Target: a bacterial DUF2185 domain-containing protein.

Target sequence: MSDWPFDQIETCVAVTNKDIIHEGAPILHVCHDEEDHGWQFIGLDDAEEENIALVCMAEIVKLDPTVKEVAHIPPGWHAWRQHVGAEWEIEEYAE

Starting minibinder sequence: HRYTTAELIFSYFKRAGLEDKVKEIIKIAKNKVEEEMIKKNGEEYLKMVDEILDPEYAEDFKLVSNSIAQMTGIKTVKELLDKLEKIIERLAQ

Predicted starting complex, target first:
């Protein structure tokens, strides 16, 4: 049995940025949505329609295993960091 | 304004020019559900997706549909269709 820490399975679709997948841009913001329990792995700016890419959760972890460090955040929370290697800042989305 | 993960997922189909076909799938499937019991595993729904979308997009749409159901704990095709309809409505705003 694998040590998979996320509440969505490895084959579940996740949102990322085109830069991250194609250009090697760093993942700096991890979002766990309250409404749909989905995951976003993006840069510091929020995802927009024109810059998203869809991949499975496993592909994200293969690309950057450090996202596992915040796999514990509950729906409605997000984590961000200034650069790869910085500590994650974890907080609940405000209403 | 911040988009949900589901909204961003469906924007993929919108940017591919498939928004009308996605709306068509949802509308037709909901009518069939209201007229007849949907079989477990959603066989009629998946067949309809194959009929309306080109093969590569049909595969993507089935994967996305299954992911949305898993993400939200949805167990029936009717619940999935209701959820998808709300997502599309919110995305259009």
């Amino acid at each position: 049995m694998s040590d998979w820490p996320f509440d969505q399975i490895e084959t579940c679709v996740a949102v990322t940025n085109k830069d991250i997948i194609h250009e090697g841009a760093p993942i700096l913001h991890v979002c766990h949505d309250e409404e749909d329990h989905g995951w976003q792995f993006i840069g510091l700016d929020d995802a927009e329609e024109e810059n998203i890419a869809l991949v499975c959760m496993a592909e994200i972890v293969k690309l950057d295993p450090t996202v596992k460090e915040v796999a514990h955040i509950p729906p409605g929370w997000h984590a961000w960091r200034q650069h790869v290697g910085a500590e994650w800042e974890i907080e609940e989305y405000a209403e | 304004h911040r988009y949900t993960t589901a909204e961003l997922i469906f924007s993929y189909f919108k940017r591919a020019g498939l928004e009308d076909k996605v709306k068509e799938i949802i509308k037709i499937a909901k009518n069939k559900v209201e007229e007849e019991m949907i079989k477990k595993n959603g066989e009629e729904y998946l067949k309809m997706v194959d009929e309306i979308l080109d093969p590569e997009y049909a595969e993507d749409f089935k994967l996305v549909s299954n992911s949305i159901a898993q993400m939200t704990g949805i167990k029936t095709v009717k619940e999935l269709l209701d959820k998808l309809e709300k997502i599309i409505e919110r995305l259009a705003q």

All structures and binding effects described here were predicted by a model, not measured in a laboratory.

The first candidate carried the binder replacements T5E and Y12L and was predicted to bind worse than the start. Neither design could be placed reliably on the target, so contacts offered no explanation. The start remained the parent sequence, the best design so far and the basis for further replacements.

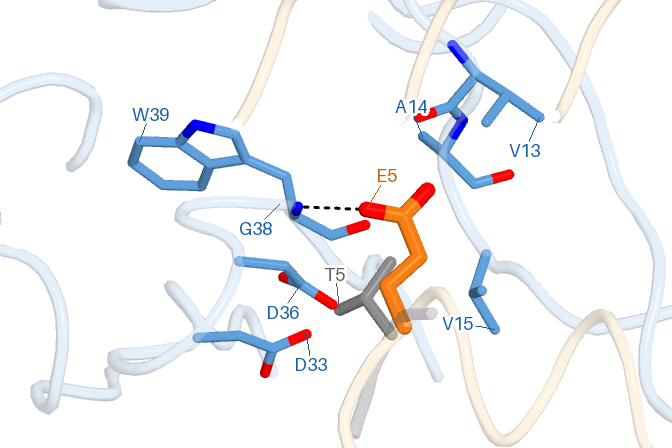
T5E near target D33, D36 and G38, with the old side chain gray, the new one orange and target residues blue. Here and below, any dashes link polar atoms that lie close in one sampled model; the discussion ignores those that don't recur across predictions.

With S11I and D60L, predicted affinity was higher, and this candidate became the parent sequence. The binder now had a defined position: I11 in helix 1 lay against target E49 and I52, and L60 in helix 4 met target L54. Nonpolar side chains probably suited this largely hydrophobic patch better than serine and aspartate, though neither replacement was tested alone.

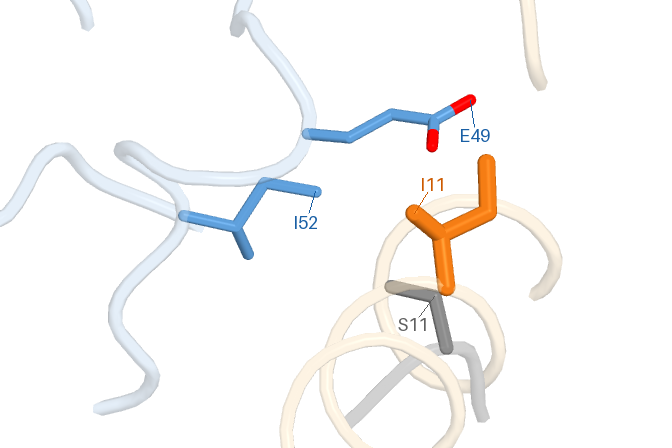
S11I beside target E49 and I52.

R2D with M71K had a strongly negative predicted effect. In the parent sequence, loop residue R2 rested on target Y93, and M71 in helix 4 fitted among target Q8, C12, D36 and G38. With one charge reversed and another introduced, no dependable binding arrangement remained.

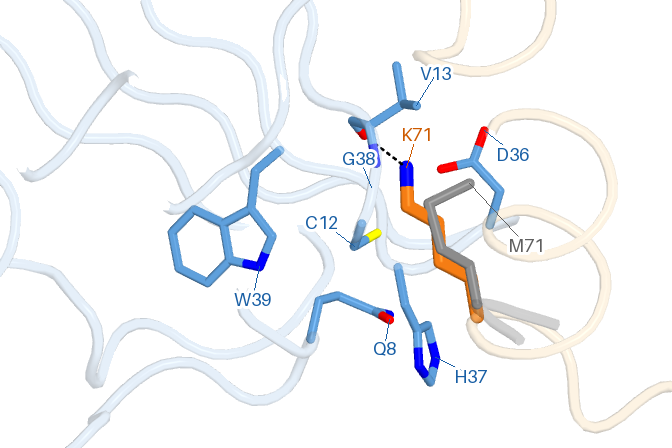
M71K among target Q8, C12, D36 and G38.

The candidate with M71V and R90L came out far behind in the prediction, its placement uncertain. Leucine could not keep the salt bridge from R90 in helix 5 to target E35, and the short, branched valine may have lacked methionine's reach.

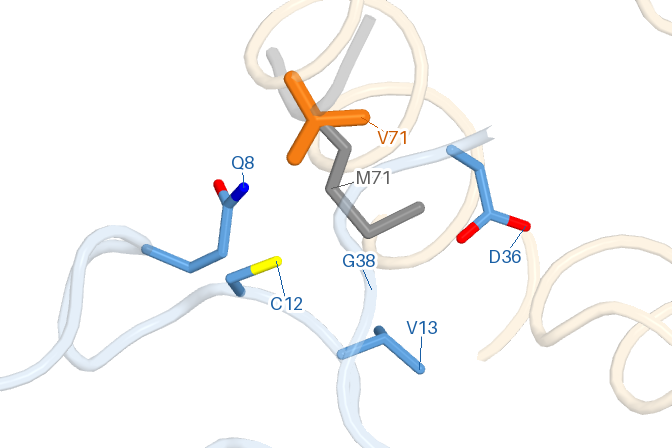
M71V near target Q8, C12, D36 and G38.

For I11A with T72W, predicted affinity was lower. Alanine only grazed target E49 and I52, where isoleucine had packed, suggesting that side-chain bulk mattered there. W72 in helix 4 touched target D36 as threonine had, but neighbouring M71 lost contact with target Q8 and G38, so either replacement could have contributed.

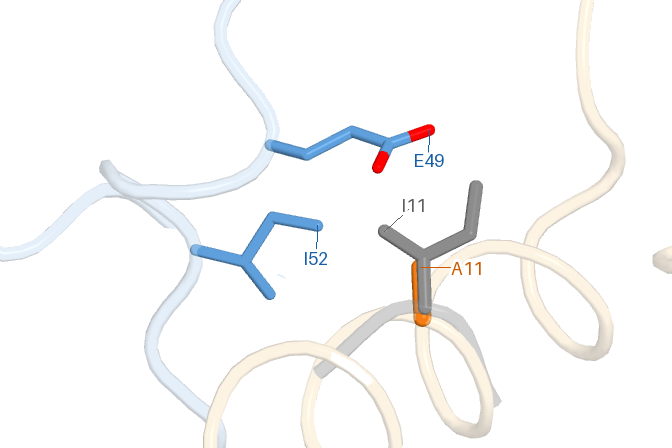
I11A beside target E49 and I52.

A6H and S67H gave a candidate predicted to bind much worse, with no reliable position on the target. A6 in helix 1 had made a backbone hydrogen bond to target D36. S67 in helix 4 had sat against target C12 and V13, hydrogen-bonding to the V13 backbone, a close fit that a histidine ring probably could not reproduce.

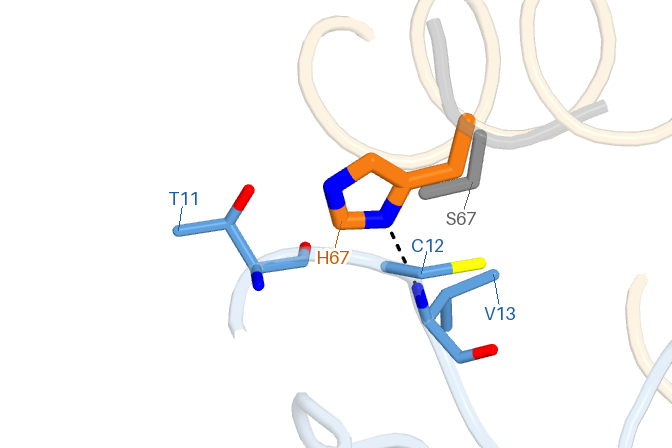
S67H near target T11, C12 and V13.

The predicted effect of L8Q with Y12H was strongly negative, and the complex became uncertain. In helix 1, L8 had contacted target V15, Q40, A47 and I52, while Y12 covered target strand residues I52, A53 and L54. More polar side chains likely matched this mostly nonpolar surface poorly.

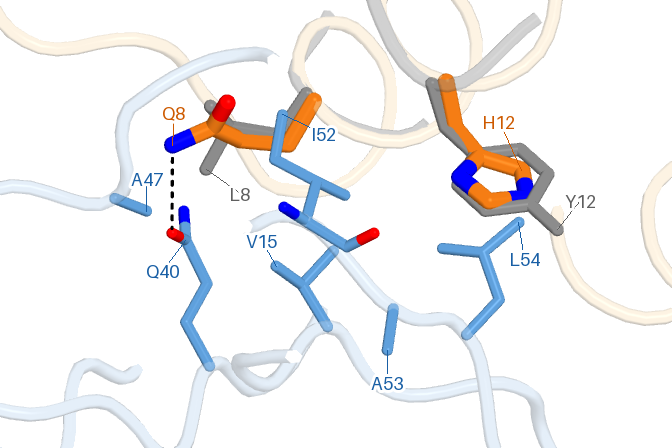
L8Q and Y12H with target V15, Q40, A47, I52, A53 and L54.

Q70L and M71L together left predicted affinity far lower, without a well-defined complex. Leucine at position 70 could not supply glutamine's hydrogen bond to target Q8. At position 71 it kept the nonpolar character but added a branch, which may have fitted less well than flexible methionine.

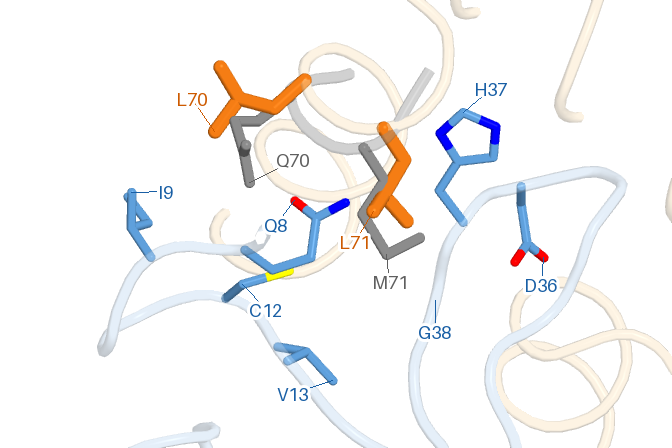
Q70L and M71L near target Q8, I9, C12 and D36.

The candidate carrying I9A and D50E came out ahead in the prediction and became the parent sequence. A9 in helix 1 still reached target L54, and binder F13 now did too, perhaps because alanine left more room. Position 50 in helix 3 had no consistent target contact. Binder T4 and T5 lost hydrogen bonds to target D36 and D33, respectively, so the contacts explained the gain only partly.

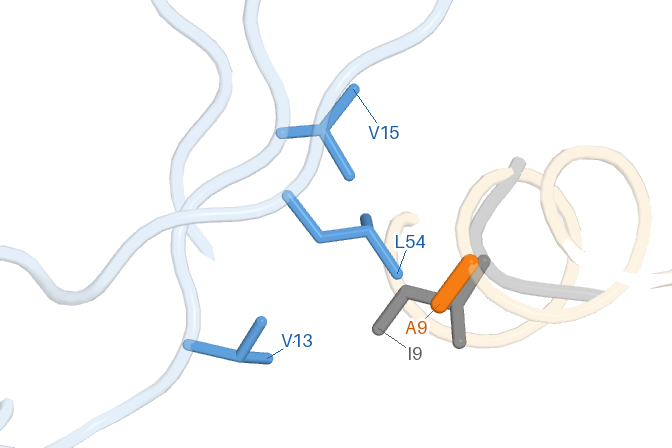
I9A near target V13, V15 and L54.

M37K with L63I had a strongly positive predicted effect, and both were carried forward. Loop position 37 made no lasting target contact, and I63 in helix 4 only brushed target T11, V13 and C56, whereas leucine had packed against V13. Binder T5 regained its hydrogen bonds to target D33, which may have helped, but neither replacement's own contacts accounted for so large a gain.

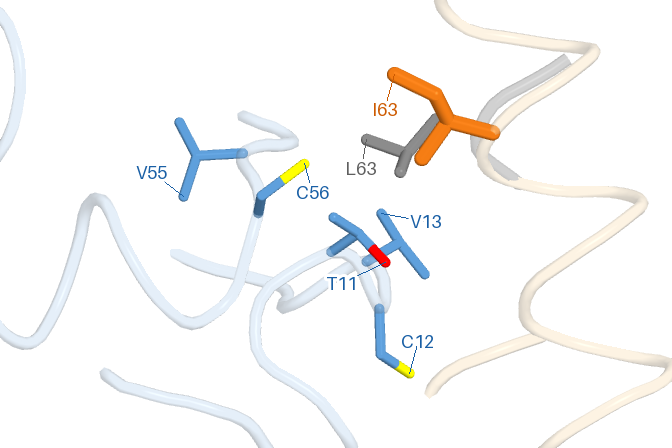
L63I beside target T11, V13 and C56.

With K30L and M71E, the candidate was predicted to bind far worse. Position 30 in helix 2 stayed out of the interface. E71 still touched target Q8 and C12 but brought a negative charge close to target D36, making repulsion a plausible cause.

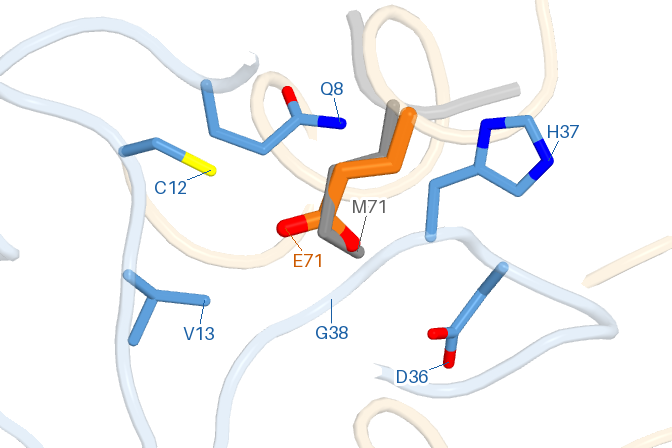
M71E among target Q8, C12 and D36.

Predicted affinity was much lower for T5L with L60F, and the binder's placement became unreliable. T5, at the start of helix 1, had hydrogen-bonded to target D33, D36 and W39 through its backbone or its hydroxyl, a group that leucine lacks. Phenylalanine may also have been too bulky where L60 had met target L54.

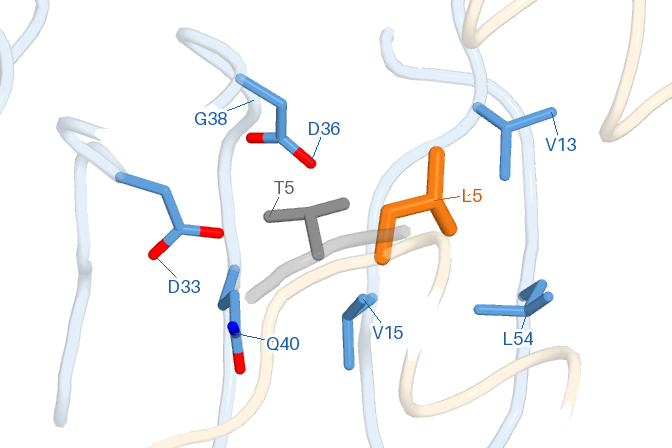
T5L near target D33, D36 and G38.

Y12V with R90D came out behind in the prediction. Valine kept contact with target L54 but no longer reached I52 or A53. Target E35 lost its salt bridges to both binder R90 and K83, so reduced packing and lost charge pairing were both possible causes.

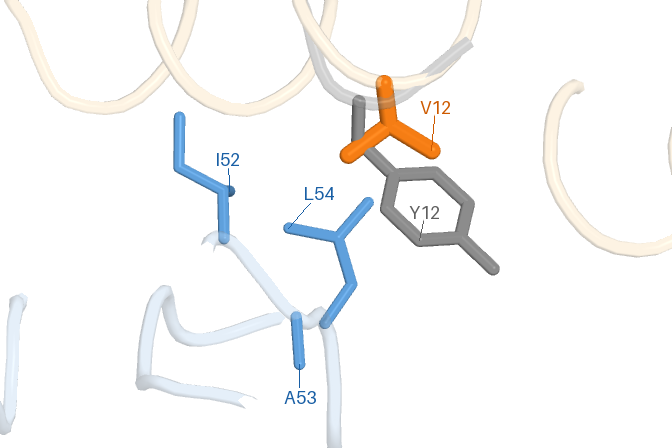
Y12V beside target I52, A53 and L54.

I63L and M71Q left predicted affinity about the same, and the parent sequence was retained. L63 restored packing against target V13. Q71 touched target Q8 and hydrogen-bonded to the D36 backbone, which may have offset the loss of some of methionine's contacts.

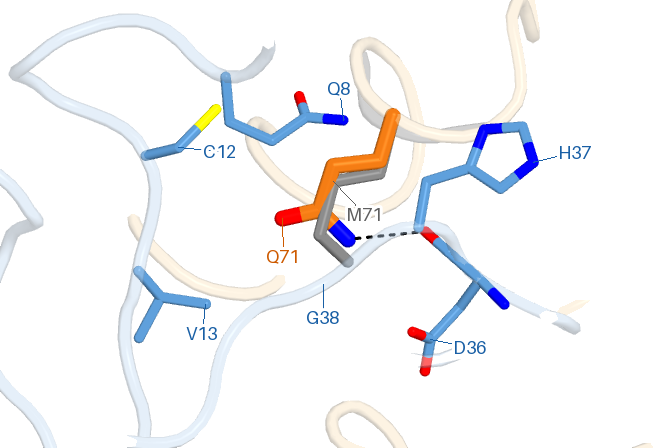
M71Q among target Q8, C12, D36 and G38.

For Y12L with S67T, the predicted effect was strongly negative. L12 retained target I52 and L54 but lost A53. T67 still touched target V13 but, despite its hydroxyl, made no hydrogen bond to that backbone, perhaps because the extra methyl altered its orientation. The salt bridge from binder R15 to target E50 also disappeared.

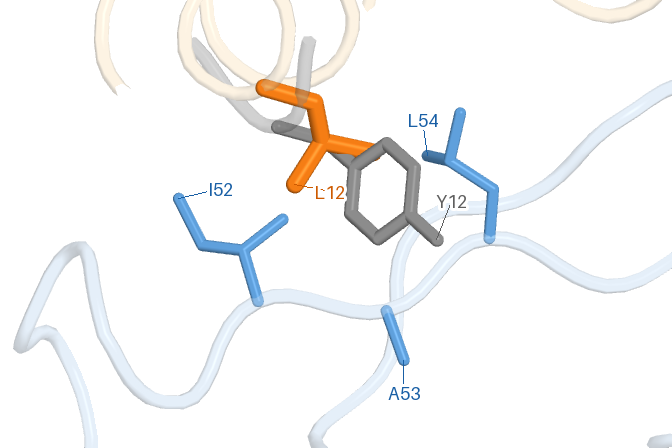
Y12L beside target I52, A53 and L54.

The candidate with N31E and I63L was predicted to bind better and became the parent sequence. L63 again packed against target V13, while position 31 in helix 2 had no stable target contact. Firmer packing may have helped, but the opposite replacement at 63 had also been part of a gain, leaving a preference for leucine unproven.

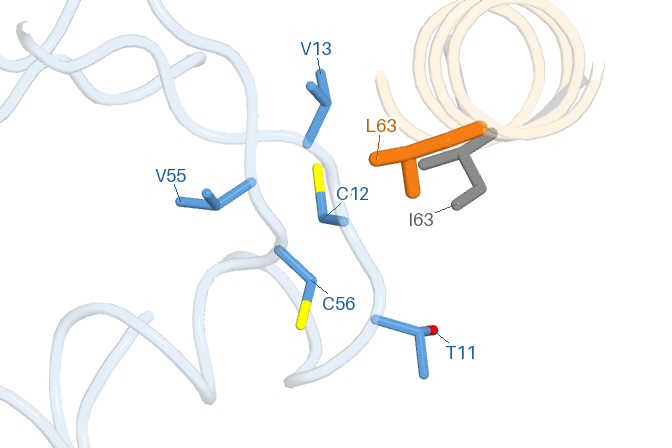
I63L beside target T11, V13 and C56.

R15K with S67L gave lower predicted affinity. K15 in helix 1 preserved arginine's packing against target E49 and E50 and its salt bridge to E50. L67 reached further, to target D36 and G38, but gave up the hydrogen bond to V13, and binder M71 lost target Q8 and C12. This suggested position 67 as the likelier cause.

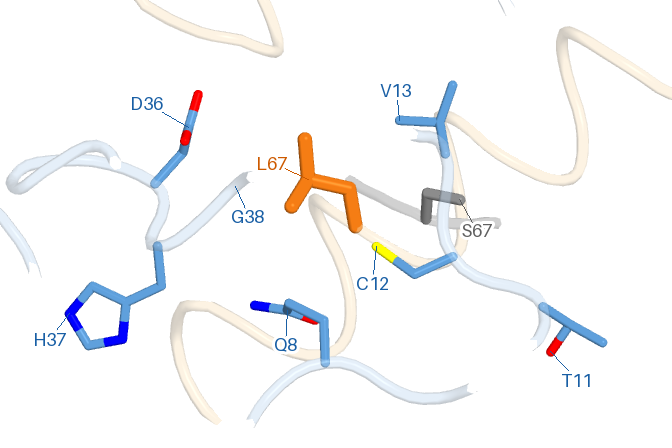
S67L among target C12, V13, D36 and G38.

A6E with R15Y came out about level in the prediction and was not carried forward. E6 kept the backbone hydrogen bond to target D36 and packed against it despite their like charges. Y15 stayed against target E49 and E50, exchanging the salt bridge for a hydrogen bond. Both replacements may have been tolerated, or their effects may have cancelled.

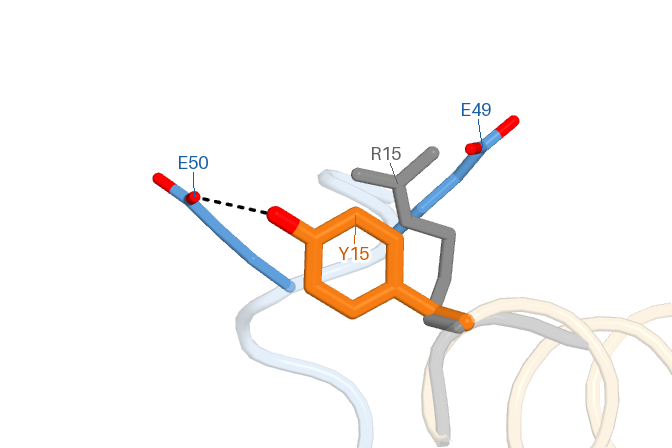
R15Y beside target E49 and E50.

The best design overall carried I9A, S11I, N31E, M37K, D50E and D60L. It was predicted to bind far better than the start, with a confidently modelled interface.

Final sequence: HRYTTAELAFIYFKRAGLEDKVKEIIKIAKEKVEEEKIKKNGEEYLKMVEEILDPEYAELFKLVSNSIAQMTGIKTVKELLDKLEKIIERLAQ

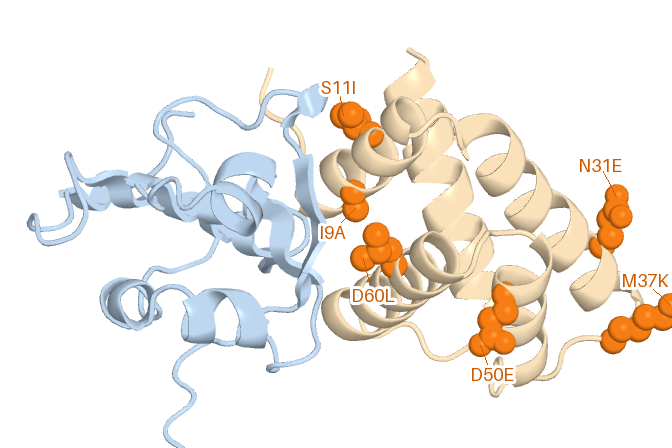
The final complex, with the target pale blue, the binder pale orange and side chains that differ from the start as orange spheres.

The predictions favored a binder that presented helices 1 and 4 to the target, although paired replacements left individual preferences as inferences. Binder L8, A9, I11, Y12, L60 and L63 covered the hydrophobic surface around target V13, V15, I52 and L54. Alanine sufficed at 9, larger side chains appeared preferable at 11 and 12, and leucine or isoleucine served at 63.

Around that core, the predictions favored well-placed polar groups: binder T5 for target D33 and D36, S67 for the target V13 backbone, Q70 for target Q8, R90 for target E35, and a salt-bridging or hydrogen-bonding residue at 15 for target E50. Binder position 71 suited a long, flexible, uncharged side chain, methionine or possibly glutamine. The changes to avoid were charge, valine or leucine at 71, larger residues at 67, shorter or more polar ones at 8, 11 and 12, and loss of T5 or R90.